What a small protein binder needs against a Roadblock/LAMTOR2 domain

The target is a Roadblock/LAMTOR2 domain-containing protein, and the sequence shown may be one domain of it. Target sequence: MAKIDDVMQEFLNNVDEVLMSMIVNLDDAIPITGHTTDESIDVTVPLAFLTEVARKAMSATENAGLGACEDVLLTTSDHFIIIRIIPNSNYVHIVVLTRKGNWGVTKILMGKFAPKFREALP

The site combines an exposed strand, I32 to T36, with the loops on either side of it, D27 to P31 and E39 to V43, and a helix carrying T44, V45, A48 and F49. M22, N25 and Y91 lie close by, and D5 sits at one edge. Two features matter for a binder: greasy patches around I30, I32 and V45, and a good deal of negative charge from D5, D27, D28, E39 and D42.

The binder is a minibinder of 94 residues: a long helix, two strands joined by a loop, and a second long helix. Starting design: SRLERELRRLQREARRLQAEIIAVKARMEALGVRAYTSRSGKGGRITFKAKTEPATGLSGAARRLLRELERIADRYTRVANRVFELRVEIAALQ

Backbone model:
Amino acid sequence: MAKIDDVMQEFLNNVDEVLMSMIVNLDDAIPITGHTTDESIDVTVPLAFLTEVARKAMSATENAGLGACEDVLLTTSDHFIIIRIIPNSNYVHIVVLTRKGNWGVTKILMGKFAPKFREALP
Amino acid sequence: SRLERELRRLQREARRLQAEIIAVKARMEALGVRAYTSRSGKGGRITFKAKTEPATGLSGAARRLLRELERIADRYTRVANRVFELRVEIAALQ
Repeated sequence: MAKIDDVMQEFLNNVDEVLMSMIVNLDDAIPITGHTTDESIDVTVPLAFLTEVARKAMSATENAGLGACEDVLLTTSDHFIIIRIIPNSNYVHIVVLTRKGNWGVTKILMGKFAPKFREALP
Repeated sequence: SRLERELRRLQREARRLQAEIIAVKARMEALGVRAYTSRSGKGGRITFKAKTEPATGLSGAARRLLRELERIADRYTRVANRVFELRVEIAALQ
């Protein structure tokens, strides 16, 4: 319990412009740990939809014979959204950045932290 | 096992509650009100709270929808916390 919250805090200490960072179960879209920068940030609706995006990306690359999906980047008018599939688990790491954020650096860090999150998962 | 069946049942309920939240949010947005759920708490004790922008001055129709969203968010909170508890219990048996 506290271990995965500690990993999340360590991750957050290394990235700027994060509006939301969540570890989410693919079956139910419920976050097991996470952070938002303020209380006005909606959580439930984005996680429900973004978890579906993750599942579709995983299915698409597998069915197309392109291998296992590792991550998804969504660039929208207002945000960068990065979804990292945590290997050998039923979880994803979802990060939402302002457009001032560095999505490339953030993506790399999410990859480096995925094994730490995996170890802390139940 | 019985715990795993209960977990799957609650996961289906969580998805149903998410769909209900989406539907109520869309209805409130049609009234010009931004509705959302915020998350607070840590680890296995989380709370989802229904909120709106603007926070006050809502029409009667929007206020009725907010009360509905509050009830759904409370149910979702209970389901989410029970899901966390079940995952811990199942992991301890393995």

Helix 1 lies over the D27 to I30 loop and the target's helix, strand 1 pairs with the target around D42 and V43, and helix 2 covers I30, I32 and N25. Every structure and every verdict on binding here is computed; none has been measured. Each trial below is compared with the working design, the best one so far.

Trial 1 makes one substitution in the middle of helix 1, Q18→K. It is predicted to be severely damaging, so the working design keeps Q18. The glutamine side chain hydrogen-bonds to the backbone of the target's D28 and packs against A48. The lysine keeps that hydrogen bond but leaves A48 for A29 and T44. Nearby, the binder's A14 loses its packing on I30 and K25 loses its salt bridge with the target's D42. A likely reason is that the lysine gives up a snug fit against A48 and unsettles its neighbours.

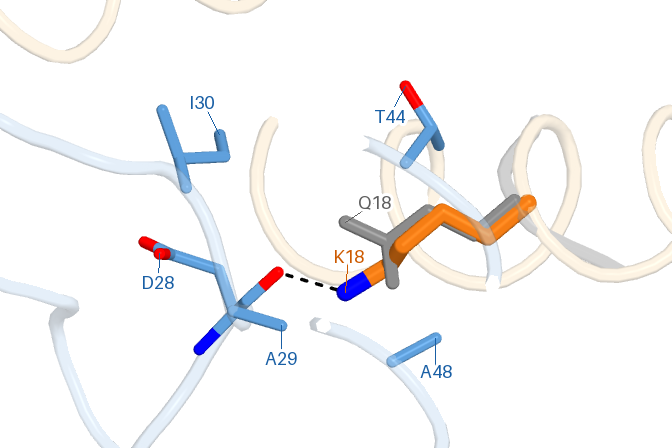
Q18→K, with the old side chain in gray, the new one in orange and the target's D28, A29, I30, T44 and A48 in blue. Here and below, any dashes link polar atoms that lie close in one sampled model; the description keeps to bonds found in a majority of the models.

Trial 2 moves to helix 2 with Y76→F. The substitution is predicted to be tolerated, with no clear change in affinity, and it is not carried forward. Tyrosine packs on the target's I30 and T44, and phenylalanine does the same. The two differ only by a hydroxyl, which makes no hydrogen bond to the target in the model, so the ring probably does most of the work here.

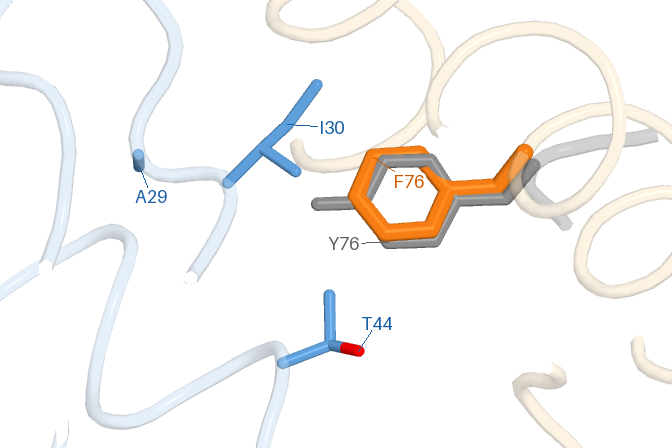
Y76→F beside the target's A29, I30 and T44.

Trial 3 stays on helix 2, one turn or so from the end of that patch, with V83→F. Predicted affinity falls heavily, and V83 stays. The valine packs on the target's I30. The phenylalanine still reaches I30 and adds D28, so the loss does not come from missing contact. More plausibly, the ring is too bulky for the space a valine fills.

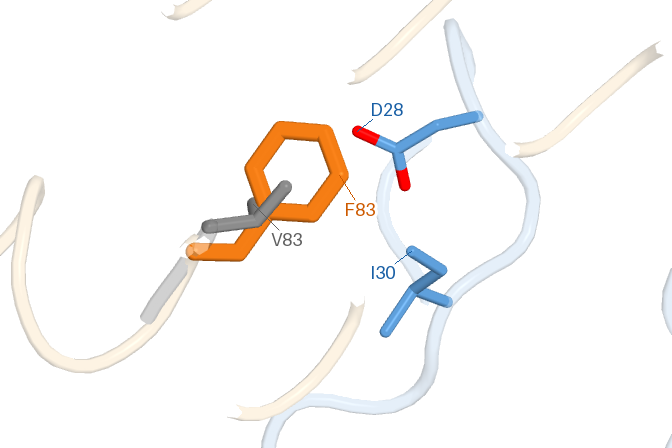
V83→F beside the target's D28 and I30.

Trial 4 turns to strand 1 with R39→Y. This is predicted to strengthen binding, and Y39 enters the working design. The arginine packs on the target's M22 and V43 and hydrogen-bonds to the backbone of G34. The tyrosine keeps all of that and also packs on P31 and G34. An aromatic ring probably suits this mostly nonpolar surface better than a charged chain does, while the hydroxyl still allows a hydrogen bond.

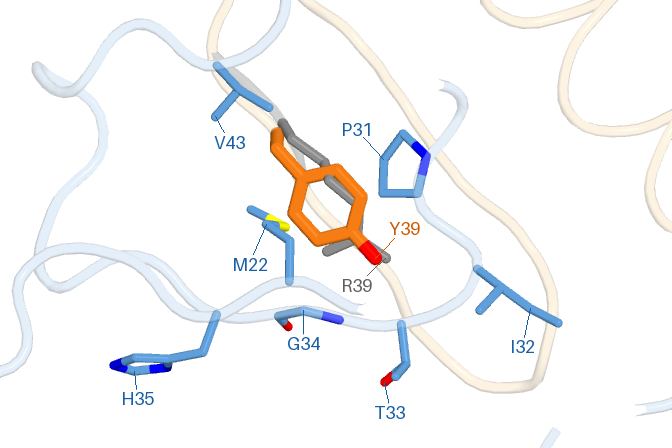
R39→Y among the target's M22, P31, I32, T33, G34, H35 and V43.

Trial 5 pairs two substitutions, A14→F on helix 1 and R34→Y on strand 1. Together they are predicted to weaken binding greatly, and neither is kept. F14 packs on the target's I30, just as A14 does. At position 34, the arginine's hydrogen bond to the backbone of S40 disappears, and the tyrosine only grazes S40 and D42. Elsewhere the binder's I22 loses V45 and Y76 loses I30, while F48 gains V43. Extra bulk at 14 and the lost hydrogen bond at 34 could each contribute, but the pair cannot be separated.

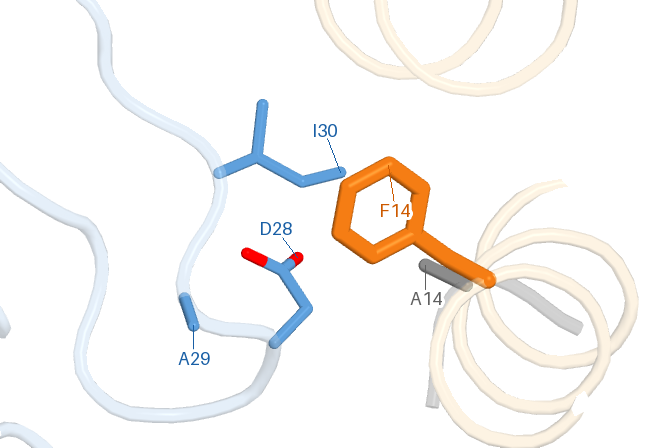
A14→F beside the target's D28, A29 and I30.

Trial 6 goes to the loop between the strands with G43→N. Predicted affinity holds level, and the working design keeps its glycine. In the current model G43 makes only slight contact with the target's M1, and N43 has no lasting contact at all. With so little at stake on either side, a flat result is unsurprising.

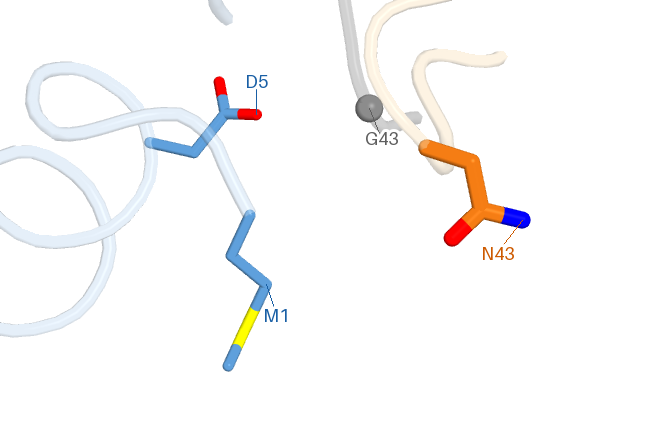
G43→N near the target's M1 and D5.

Trial 7 combines Y36→F on strand 1 with F48→V on strand 2. The pair is predicted to be advantageous, and both substitutions are carried forward. F36 packs on the target's S40 and D42 exactly as Y36 does, without the hydroxyl. V48 gives up the packing of F48 on P31 and merely brushes T44. Meanwhile the backbone of G43 gains a hydrogen bond to D5. The contacts do not show which substitution helps, so the credit belongs to the pair.

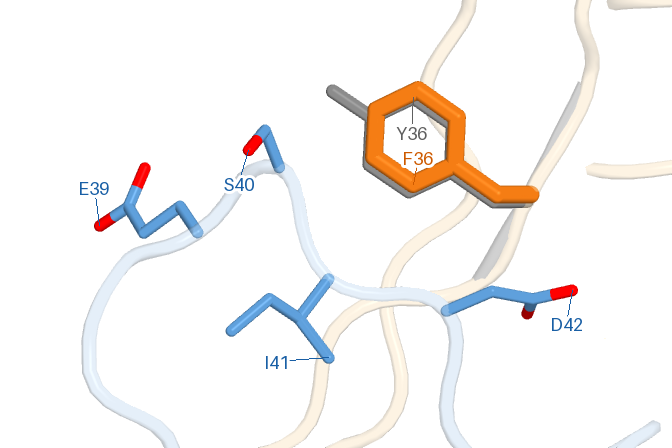
Y36→F beside the target's E39, S40, I41 and D42.

Trial 8 tests the centre of strand 1 with T37→I. Binding is predicted to weaken, and T37 remains. The threonine is busy: its backbone pairs with the target's D42 and V43, and its side chain hydrogen-bonds to D42 and T44. The isoleucine preserves the backbone pairing and packs on T44, but its side chain cannot hydrogen-bond. That lost polarity is the likely cost.

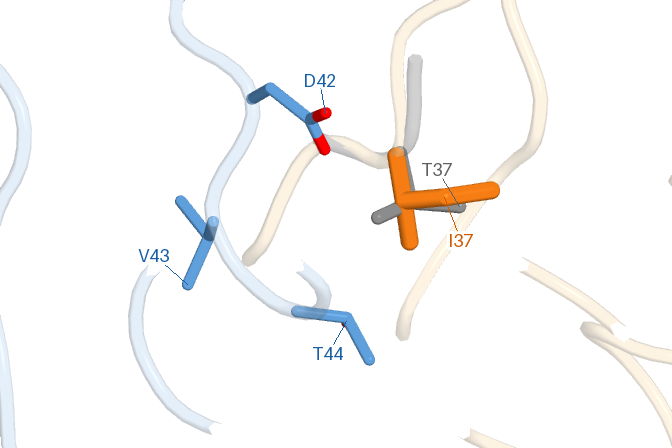
T37→I beside the target's D42, V43 and T44.

Trial 9 joins V48→F on strand 2 with R87→L on helix 2. Taken together they are predicted to be neutral, and the working design stays as it is. F48 recovers packing on the target's P31. L87 loses the arginine's salt bridge with D28 and its hydrogen bond to N25, keeping only light touches on N25, Y91 and P122. T37 also loses its side-chain hydrogen bond to D42, and G43 its bond to D5. So many losses might suggest a drop; perhaps one substitution offsets the other, but this trial cannot say.

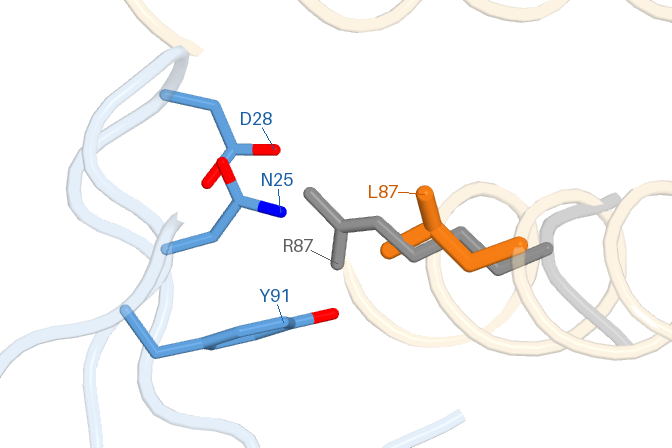
R87→L beside the target's N25, D28 and Y91.

Trial 10 puts a proline into strand 1, S38→P. Predicted affinity barely moves, and S38 is retained. The serine packs on the target's E39, whereas the proline lies loosely near E39, I41 and V43. Proline often disrupts strands because its backbone has no hydrogen to donate. Here, though, the model shows no backbone hydrogen bond from S38 to the target, which may be why the change is absorbed.

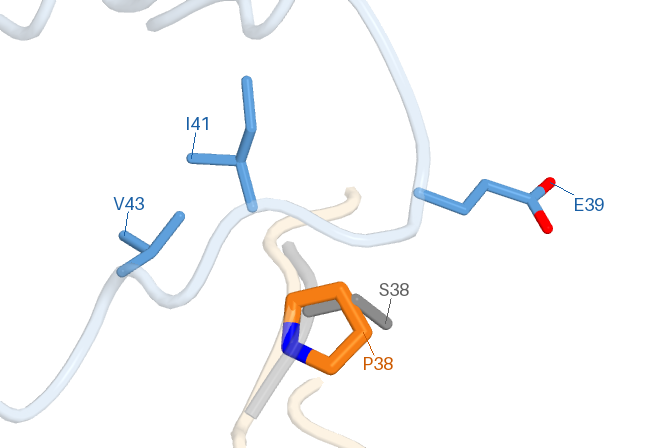
S38→P beside the target's E39, I41 and V43.

Trial 11 brings back T37→I, this time with G43→N in the loop. The combination is predicted to be damaging, and the working design is unchanged. I37 again loses the side-chain hydrogen bonds to the target's D42 and T44. N43 keeps the backbone hydrogen bond to D5 and packs on it, and the binder's K25 gains packing on V45. These gains do not rescue the pair, which fits the idea that a polar side chain matters at 37.

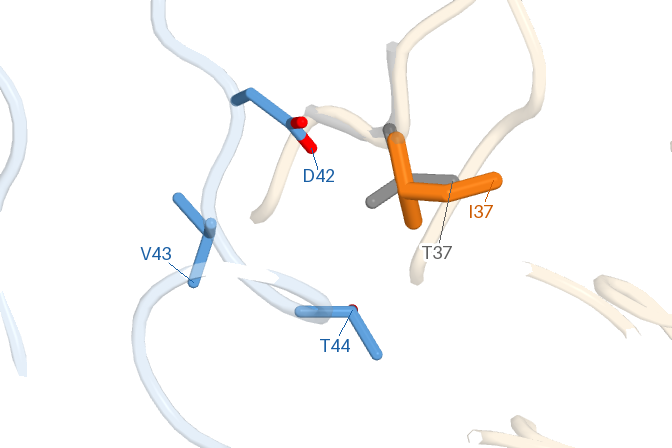
T37→I, from the trial that also carries G43→N, beside the target's D42, V43 and T44.

Trial 12 sets T37→I beside K42→D, at the end of strand 1. Predicted affinity falls once more, and neither substitution is kept. At 37 the same side-chain hydrogen bonds vanish. At 42, a lysine that lightly touches the target's D5 becomes an aspartate, placing two negative charges near each other. Such repulsion should be unhelpful, but T37→I alone already weakens predicted binding, so no separate cost can be assigned to the binder's D42.

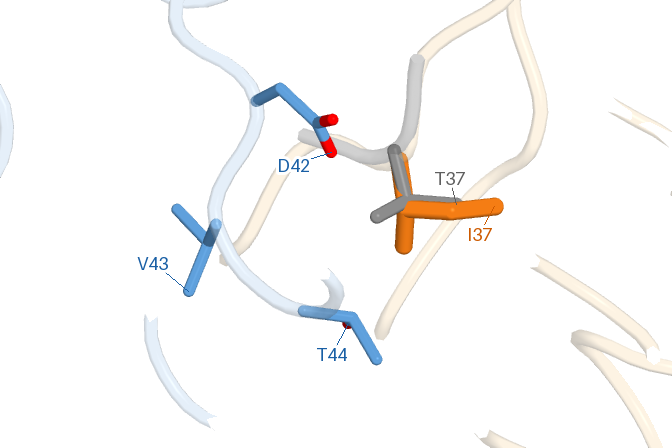
T37→I, from the trial that also carries K42→D, beside the target's D42, V43 and T44.

Trial 13 trims a side chain on strand 2, I46→V. It is predicted to weaken binding, so I46 stays. The isoleucine makes only slight contact with the target's I30 and P31, and the valine keeps just the touch on P31. The smaller side chain offers less nonpolar surface, but contacts this faint do not really explain the result.

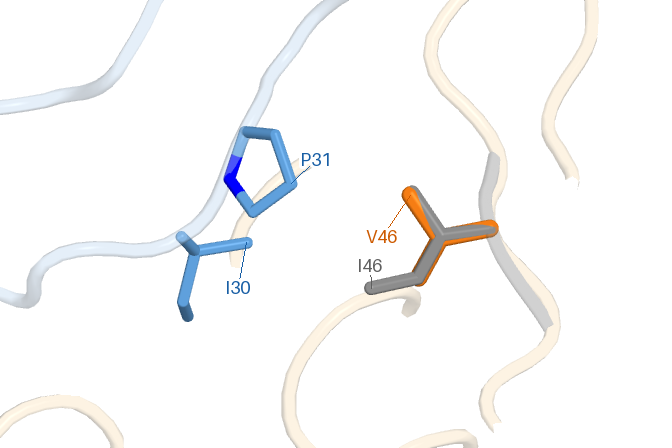
I46→V beside the target's I30 and P31.

Trial 14 returns to the helices with Q18→M and Y76→F together. The outcome is a predicted loss of affinity, and both original residues remain. M18 drops the hydrogen bond to the backbone of the target's D28 and, like the lysine tried earlier, trades A48 for A29 and T44. F76 holds I30 but loses T44. Because Y76→F alone was tolerated in the starting design, suspicion falls on M18, though the background has since changed.

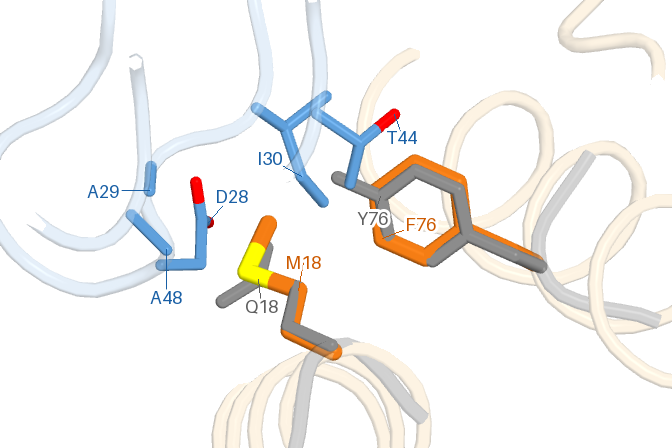
Q18→M and Y76→F among the target's D28, A29, I30, T44 and A48.

Trial 15 changes K25→F on helix 1 and T37→K on strand 1. Predicted affinity drops sharply, and the working design keeps both residues. F25 has no salt bridge to offer the target's D42 and finds no stable contact. K37 loses the threonine's whole hydrogen-bond network, backbone included, and only skims T36. The surroundings rearrange: F36, S38 and Y39 pick up contacts with I41 or T36, while R15 and Q18 lose theirs with D27, D28 and A48. Losing a positive charge opposite D42 probably hurts, but the two substitutions cannot be told apart.

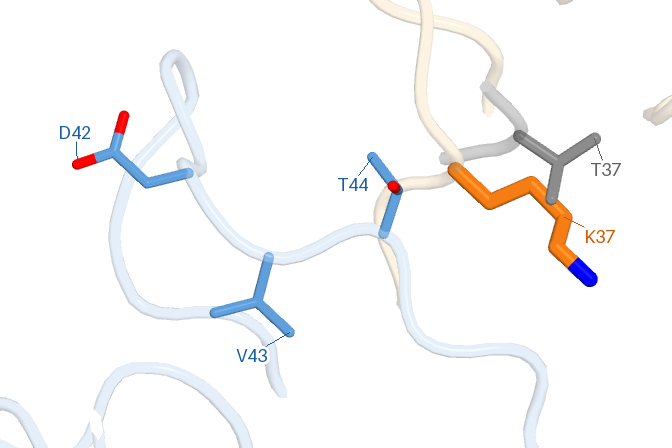
T37→K beside the target's D42, V43 and T44.

Trial 16 tries F36→M on strand 1 with Y76→R on helix 2. This pair is predicted to be highly damaging, and it is dropped. M36 still packs on the target's D42 but not on S40. R76 hydrogen-bonds to the backbone of A29 and abandons the packing on I30 and T44. Hydrogen bonds from R34, Y39 and G43 to the target are lost too. Both substitutions remove an aromatic ring, and a charged side chain near I30 seems a poor exchange, but the blame remains shared.

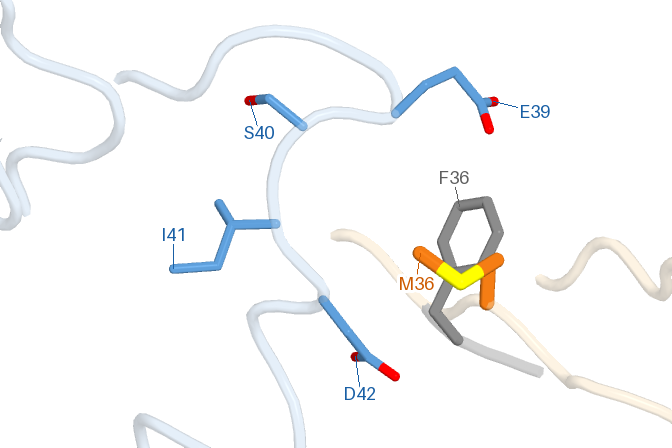
F36→M beside the target's E39, S40, I41 and D42.

Trial 17 reverses an earlier step on strand 1, Y39→R. Binding is predicted to weaken, so the tyrosine holds its place. R39 still packs on the target's M22, G34 and V43 and still hydrogen-bonds to the backbone of G34, but it loses P31. The result agrees with the earlier swap at this position: the ring appears to suit the nonpolar surface better.

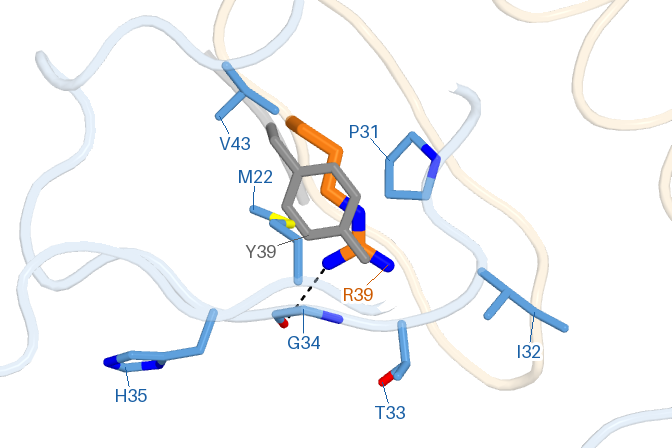
Y39→R among the target's M22, P31, I32, T33, G34, H35 and V43.

Trial 18 substitutes R87→H on helix 2. It is predicted to be damaging, and R87 stays. The histidine keeps a hydrogen bond to the target's N25 and packs on P122, but the salt bridge with D28 is gone. Losing that charge pairing is a reasonable explanation, held loosely, since R87→L also lost it without a net change when joined with V48→F.

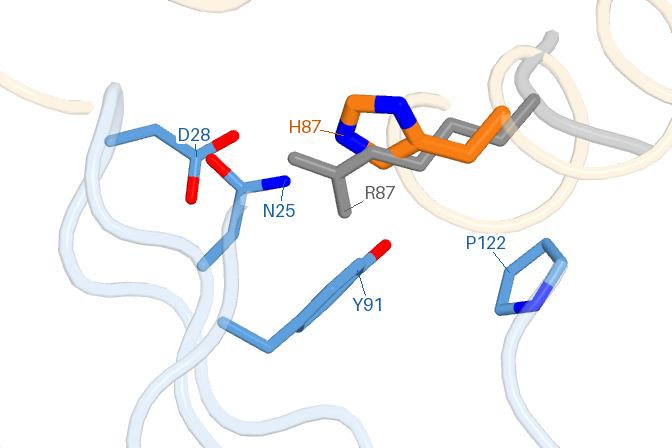
R87→H beside the target's N25, D28, Y91 and P122.

The best design overall is therefore the one that leaves trial 7, carrying R39→Y, Y36→F and F48→V. It is predicted to bind better than the starting design, with a confidently modelled interface. Final design: SRLERELRRLQREARRLQAEIIAVKARMEALGVRAFTSYSGKGGRITVKAKTEPATGLSGAARRLLRELERIADRYTRVANRVFELRVEIAALQ

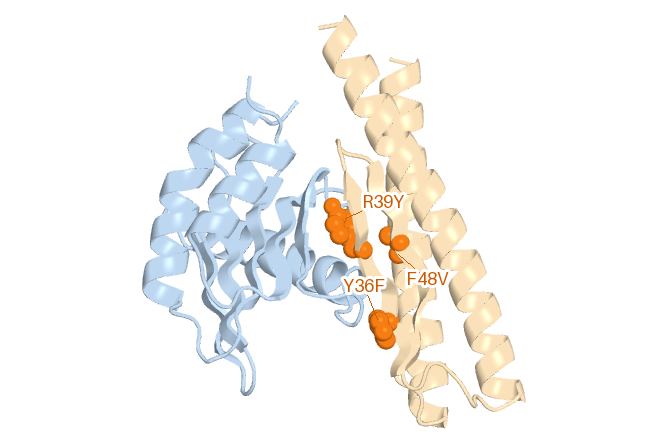
The whole final complex, with the target in pale blue, the binder in pale orange and the side chains that differ from the start as orange spheres.

So what does this target want from a binder? The predictions favor a polar strand centre: threonine at 37, whose side chain answers the target's D42 and T44 while its backbone pairs with D42 and V43. Isoleucine is worse there every time, even with the pairing intact. At 39 they favor tyrosine over arginine, in both directions of the swap, against M22, P31, G34 and V43.

On the helices, glutamine at 18 looks well matched to the D28 backbone and A48; lysine is strongly disfavored, and methionine probably is too. Around I30, position 83 wants a side chain no larger than valine's, as far as phenylalanine tests it, and position 76 accepts either tyrosine or phenylalanine. Bulk at 14 and arginine at 76 look risky, though each was tried only alongside another substitution.

The acidic residues call for positive charge. K25 facing D42 and R87 facing D28 are both worth keeping, with less certainty at 87. An aromatic residue at 36 sits well over S40 and D42, but the benefit of phenylalanine there is not separated from that of valine at 48. Positions 38 and 43 look forgiving. What the predictions advise against is extra bulk over I30, a greasy side chain in place of T37, and the loss of positive charge facing the target's aspartates.